The binder covers a helical face of its target, a Holliday junction resolvase from Burkholderia, along with a neighboring loop and a small part of a strand. This surface mixes nonpolar leucine, methionine and proline side chains with positively charged arginines.

Target sequence: MTHDLLIAAPVIARRVVFVVPGKPVAKGRPRFVRRGPHVRTYTPEPTERYENLVKMAAREAMRDSEPYAGPVRLIVDIGVPIPASWSEKRQRAAAAGAIGATKKPDADNVVKALKDGMNGVVYGDDGQVVDLWVSKRYATTPGVRIEAIELNLQRA

The starting design is a helical minibinder of 94 residues: SSWQINLFSLFNQPEDEKELEKAQEEFIKEFTKHFKNSKKYKGLMKKLTPDVLYQIFSYVLQADEKGLAKFLKKQGIDEKLLGEAFREFFRAMQ

In silico complex, binder last:
């Protein structure tokens, strides 16, 4: 009798899907110098702002659920903006997936920011991520779609 | 919440401090203009001075939900009413 190994279905305990809106940002920005009125206390750097956006989107998606304790699979679909300077024909080709999104930001650097933002919210330690699936494409509405799956597996 | 995420979307795009300050200033102008004749939000808008709004933006951009709640309570601002006003404004922008 063939075991379920020939049907590669994941063993899932819990799952969440959410969107981080806006232009994806890569890790590694310089610190932002605070300016302005004396009642303002702090404005984070662009990278930190993006990580905080990820954190807030993740909190909303998780609602009252505690962070996943087991091994996690992440599925990440990165949508970067189509350059407005491109011709209409080229913009349509990009929207249809015919042009590879080969410019900055690099997909792995966006994932670093996403993992940092999810840390302490979706999972406690990014070492829990044992499977990572990432794509980067042009999108008419920029953003990142994240699916986080707690696998029903033992931790080491 | 949804209104905090929408603020992030507007304020996450600027790459430098001057661009961010202009985006925040423009937001304050349009938000204030949207509600200038509102009877429902008149009391709220009196409390939402530019300095208070900048502090709200700071807490939101830090994802500091506890700090925001404390600040709003100290300012006598009803967090639910504030959220309703922001959600209404963002809906009108669409």
């Amino acid at each position: 009798m063939t075991h379920d190994l020939l049907i590669a279905a994941p063993v899932i305990a819990r799952r969440v899907v959410f969107v981080v809106p806006g232009k994806p940002v890569a890790k590694g920005r310089p610190r932002f110098v605070r300016r302005g009125p004396h009642v303002r206390t702090y404005t984070p750097e662009p990278t930190e702002r993006y990580e905080n956006l990820v954190k807030m989107a993740a909190r909303e998606a998780m609602r009252d659920s505690e962070p996943y304790a087991g091994p996690v699979r992440l599925i990440v679909d990165i949508g970067v903006p189509i350059p407005a300077s491109w011709s209409e024909k080229r913009q349509r080709a990009a929207a249809a997936g015919a042009i590879g999104a080969t410019k900055k930001p690099d997909a792995d650097n966006v994932v670093k920011a996403l993992k940092d933002g999810m840390n302490g919210v979706v999972y406690g330690d990014d070492g829990q991520v044992v499977d990572l699936w990432v794509s980067k494409r042009y999108a008419t509405t920029p953003g990142v779609r994240i699916e986080a799956i707690e696998l029903n597996l033992q931790r080491a | 919440s949804s209104w905090q995420i929408n603020l992030f979307s507007l304020f996450n795009q600027p790459e430098d401090e001057k661009e961010l300050e202009k985006a925040q200033e423009e937001f304050i102008k349009e938000f204030t203009k949207h509600f200038k004749n509102s009877k429902k939000y008149k009391g709220l808008m009196k409390k939402l001075t530019p300095d208070v709004l900048y502090q709200i933006f700071s807490y939101v951009l830090q994802a500091d939900e506890k700090g925001l709640a404390k600040f709003l309570k100290k300012q006598g601002i009803d967090e639910k009413l504030l959220g309703e006003a922001f959600r209404e404004f963002f809906r009108a922008m669409q």

All structures and effects on binding described here are computed, not measured. Each mutant carries one swap in the binder and is compared with the baseline, the best design so far.

## Mutant 1: Q4→P

Q: Binder Q4, in helix 1, rests against target M56. What does proline do here?

A: Predicted binding is essentially unchanged, so the swap is dropped. Proline still meets M56. Binder S2 gains a hydrogen bond to target E60, and binder F8 and N12 reach target R49 and L53, respectively, while binder F11 loses its backbone hydrogen bond to R49. These changes may offset one another.

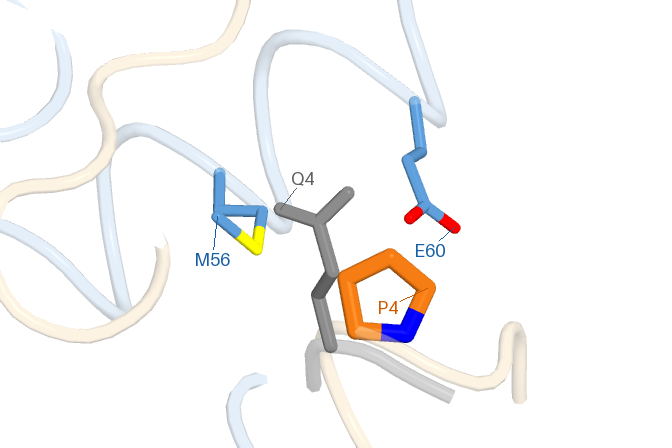
Q4→P, with the old side chain in gray, the new one in orange, and target M56 and E60 in blue. Dashes in these pictures mark polar contacts in a single prediction; a bond that most other predictions lack is treated as absent in the text.

## Mutant 2: E15→Q

Q: Binder E15, in a loop, only grazes target P46. Does removing its charge matter?

A: The modelled interaction stays about the same, and E15 remains. Glutamine sits more closely against P46, to no evident benefit.

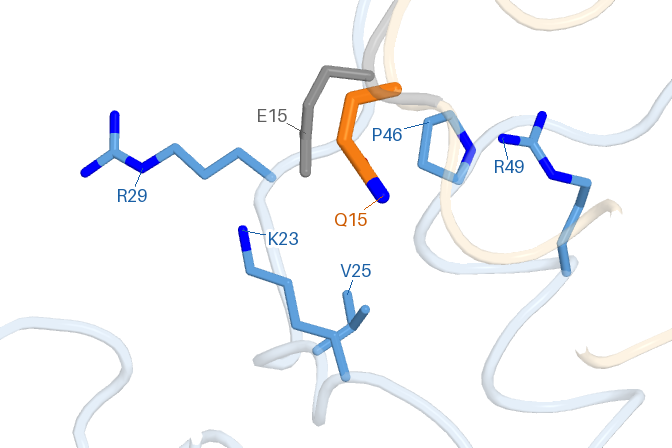
E15→Q near target K23, P46 and R49.

## Mutant 3: Q62→G

Q: Binder Q62, in helix 4, lies against target loop residues Y42 and P44. What happens with glycine?

A: Predicted binding is weaker, and Q62 stays. The mutant cannot be placed reliably on the target, so its contacts are unknown. Glycine probably removes useful packing and may also loosen the helix.

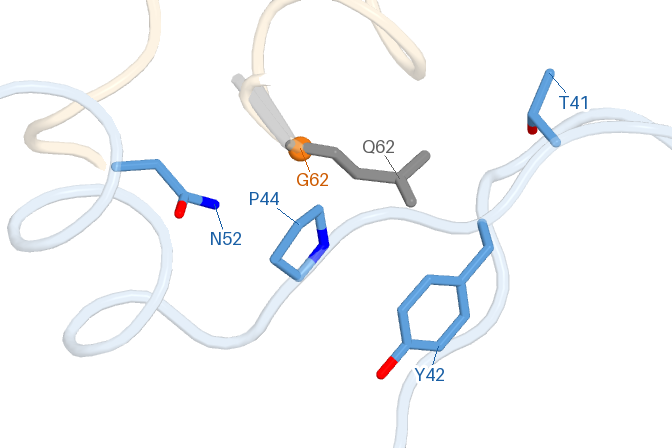
Q62→G beside target Y42 and P44.

## Mutant 4: E15→D

Q: Aspartate keeps the charge of binder E15, at the fringe of target P46, on a shorter side chain. How does it fare?

A: Predicted binding holds level, and the baseline stands. Aspartate forms a salt bridge with target K23, but such pairs often gain little over contact with water, which may be the case here.

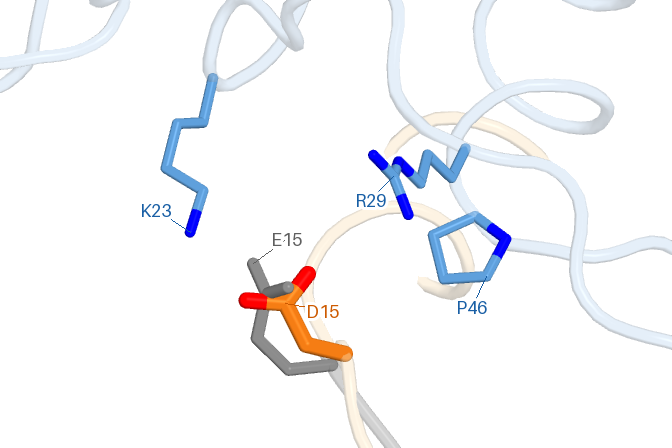
E15→D with target K23, R29 and P46.

## Mutant 5: S1→K

Q: S1, at the binder's tip, brushes target M56 and E60. What comes of a positive side chain?

A: The swap has little effect on predicted binding and is not kept. Lysine only skims E60, perhaps because the chain end is too mobile to hold a charge pair.

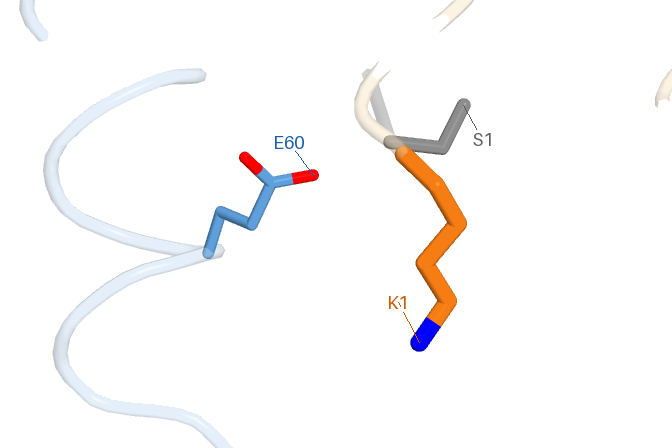
S1→K near target E60.

## Mutant 6: E65→Q

Q: Binder E65, in helix 5, leans on target R59 and forms a salt bridge with it. What if it becomes neutral?

A: Predicted binding is about the same, so E65 is retained. Glutamine loses the bridge and makes only glancing contact with target M56 and R59, suggesting that the bridge contributes little.

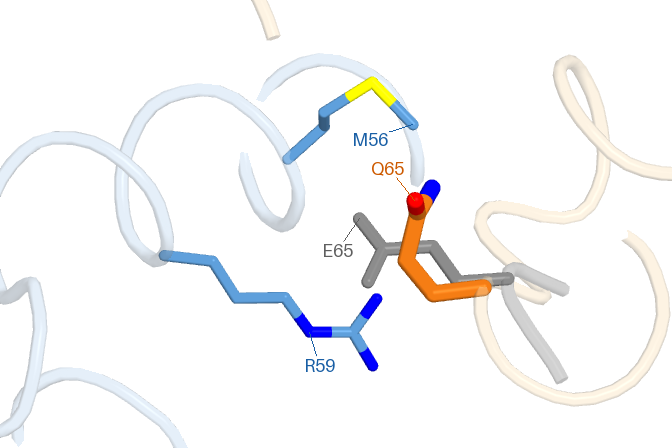
E65→Q with target M56 and R59.

## Mutant 7: E65→N

Q: Asparagine is both neutral and shorter. How does it compare with binder E65, the partner of target R59?

A: The modelled interaction is hardly affected, and the baseline stays. Asparagine also just brushes target M56 and R59, so neither charge nor length seems critical here.

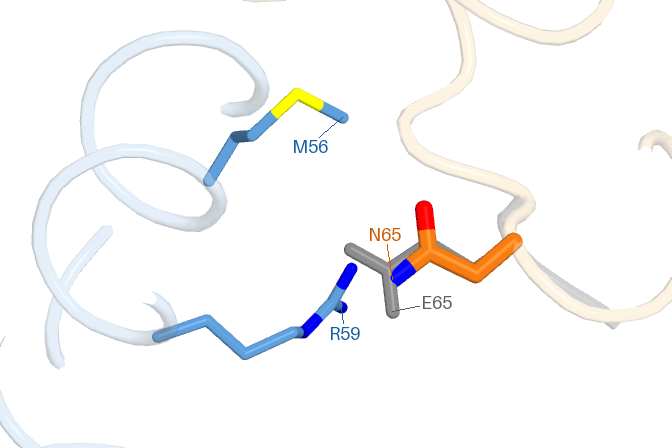
E65→N with target M56 and R59.

## Mutant 8: L61→K

Q: Binder L61, in helix 4, nestles against target P44 and R49 and has a backbone hydrogen bond to target N52. What does lysine do?

A: The swap is predicted to weaken binding greatly and is discarded. No dependable bound structure emerges. A likely cause is that lysine replaces nonpolar packing with a positive charge beside the already positive R49.

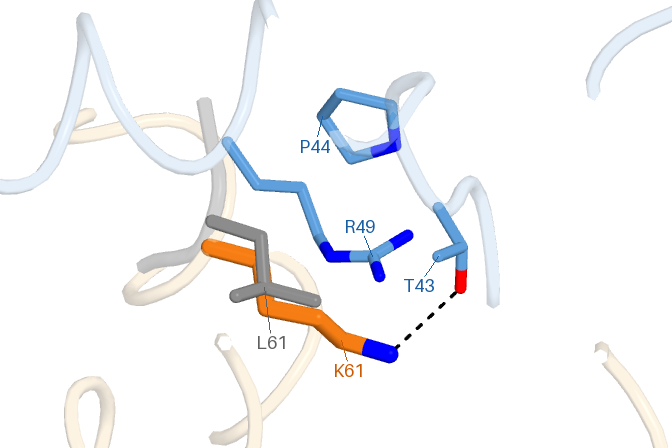
L61→K among target T43, P44 and R49.

## Mutant 9: E17→L

Q: Binder E17, in helix 2, lies along target R35 in a salt bridge. How does nonpolar leucine compare?

A: Predicted binding is sharply reduced, and E17 stays. The mutant's placement is too uncertain to reveal contacts. Losing the charge pair may matter in this baseline, or leucine itself may suit the site poorly.

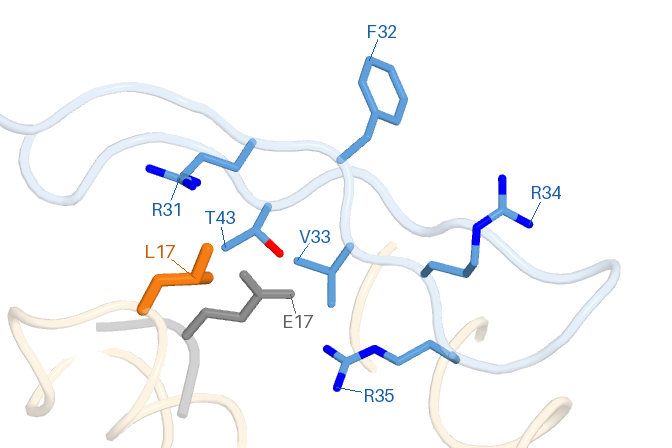
E17→L near target V33, R35 and T43.

## Mutant 10: S9→I

Q: Binder S9, in helix 1, scarcely reaches target P21. What follows from a larger, nonpolar side chain?

A: Predicted binding is stronger, and this mutant becomes the baseline. Isoleucine settles against the P21 ring. That hydrophobic contact plausibly outweighs the loss of binder N12's hydrogen bond to the backbone of target Y50.

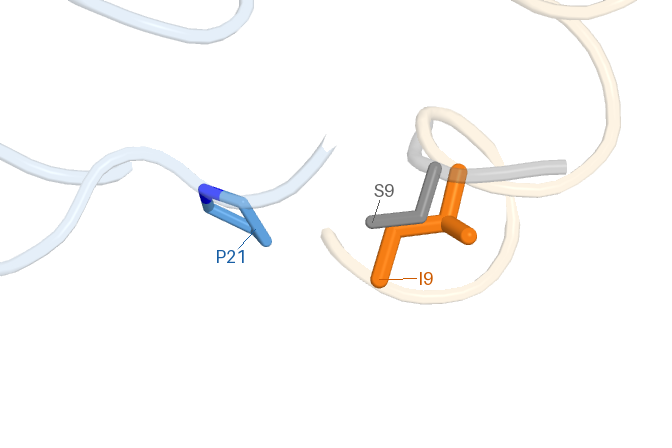
S9→I beside target P21.

## Mutant 11: P14→F

Q: In this baseline, binder loop residue P14 touches target R49 only lightly. What does phenylalanine change?

A: The modelled interaction gets stronger, and F14 is carried forward. A backbone hydrogen bond to R49 appears at F14 as the one from binder F11 disappears, and binder E15 closes onto target P46. The benefit may come from a reshaped loop more than from the aromatic ring.

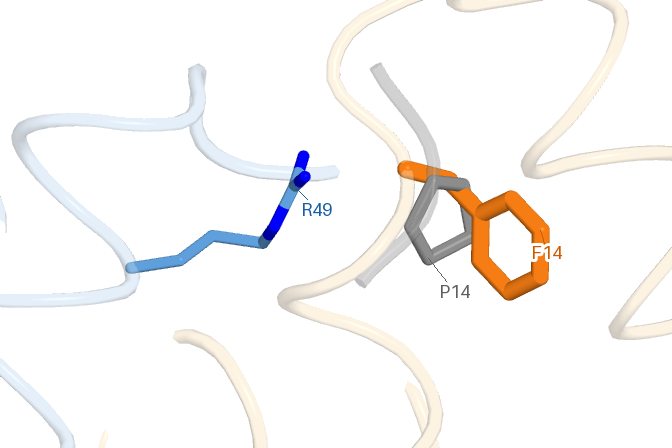
P14→F beside target R49.

## Mutant 12: F8→M

Q: Binder F8, in helix 1, sits on target N52, L53 and M56. How does flexible methionine compare with the ring?

A: This swap is predicted to boost binding and joins the baseline. Methionine touches the same residues, while binder N12 gains a hydrogen bond to the backbone of target R49 and binder E65 loses its packing against target R59. Methionine may mold itself better to the target helix.

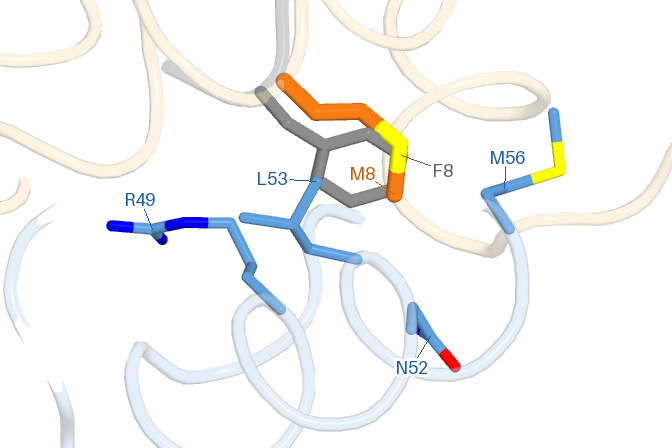
F8→M with target R49, N52, L53 and M56.

## Mutant 13: Y54→F

Q: Binder Y54, in helix 4, has marginal contact with target T41. Does removing its hydroxyl make a difference?

A: Predicted binding is practically unchanged, so Y54 remains. Phenylalanine rests against target R40, a contact that apparently adds little.

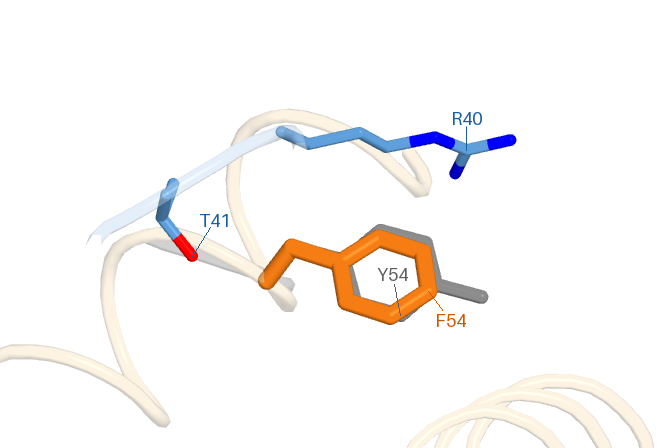
Y54→F near target R40 and T41.

## Mutant 14: K39→P

Q: Binder K39 lies in a loop with no lasting hold on the target. What does a rigid proline do?

A: The modelled interaction is much as before, and the swap is left out. Proline makes no consistent contact either, probably because the loop is too far from the interface.

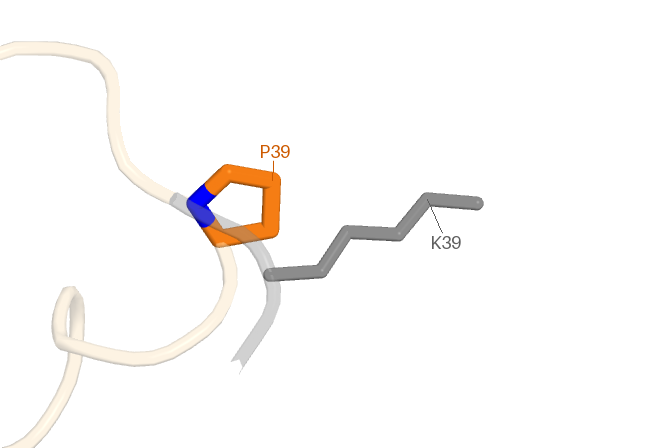
K39→P, with no target residue close enough to draw.

## Mutant 15: E17→P

Q: Binder E17 now only grazes target R35. What happens with proline in this helix 2 position?

A: Predicted binding stays about level, and E17 is kept. Proline has no persistent target contact. The contrast with leucine may arise because this baseline already lacks the salt bridge, but residue and baseline both differ, so the cause is uncertain.

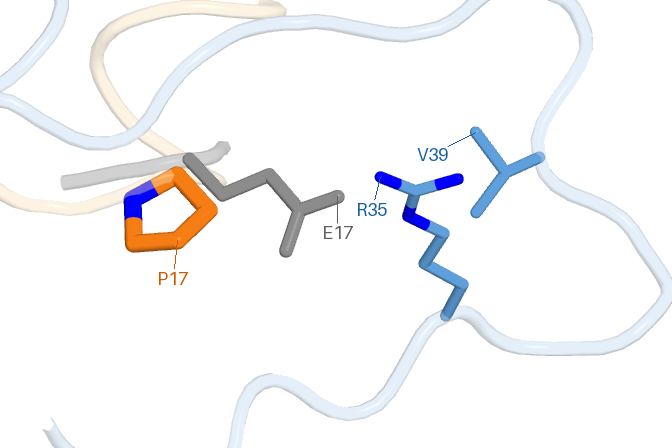
E17→P near target R35 and V39.

## Mutant 16: Y54→L

Q: Binder Y54 still just skims target T41. What if leucine replaces its ring?

A: There is no clear change in predicted binding, and the baseline holds. Leucine does not stay in contact with the target, suggesting that the ring is dispensable.

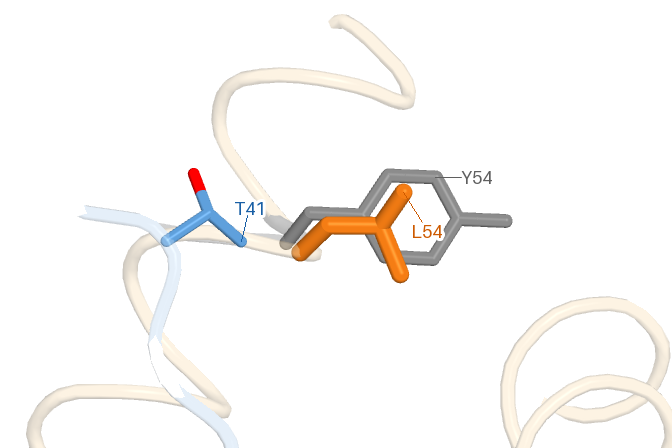
Y54→L near target T41.

## What the predictions favor

The best design combines S9→I, P14→F and F8→M, and its predicted binding is far stronger than that of the starting design.

Final sequence: SSWQINLMILFNQFEDEKELEKAQEEFIKEFTKHFKNSKKYKGLMKKLTPDVLYQIFSYVLQADEKGLAKFLKKQGIDEKLLGEAFREFFRAMQ

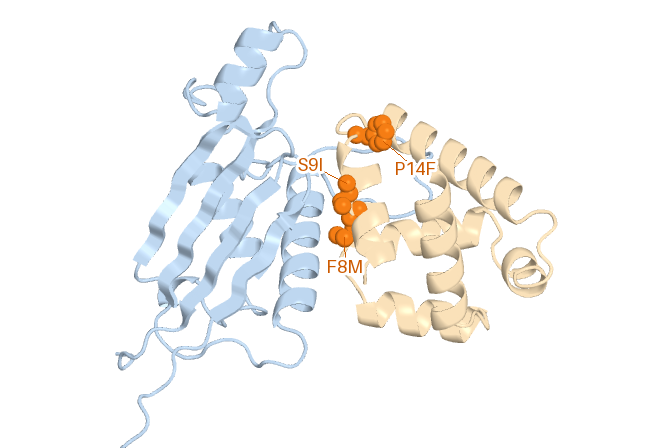
The final complex, with the target in pale blue, the binder in pale orange, and the changed side chains M8, I9 and F14 as orange spheres.

Along binder helix 1, the predictions favor well-fitted nonpolar side chains: methionine at position 8 against target N52, L53 and M56, and isoleucine at 9 against target P21. In the following loop they prefer phenylalanine to proline at 14, where it joins binder N12 in hydrogen bonding to target R49.

On helix 4, they favor keeping binder L61 against target P44 and R49, and binder Q62 against target Y42 and P44. They disfavor lysine at 61, glycine at 62 and, at least in the starting design, leucine at 17. The swaps tried at binder positions 1, 4, 15, 39, 54 and 65 make little predicted difference, even when they create or remove a salt bridge.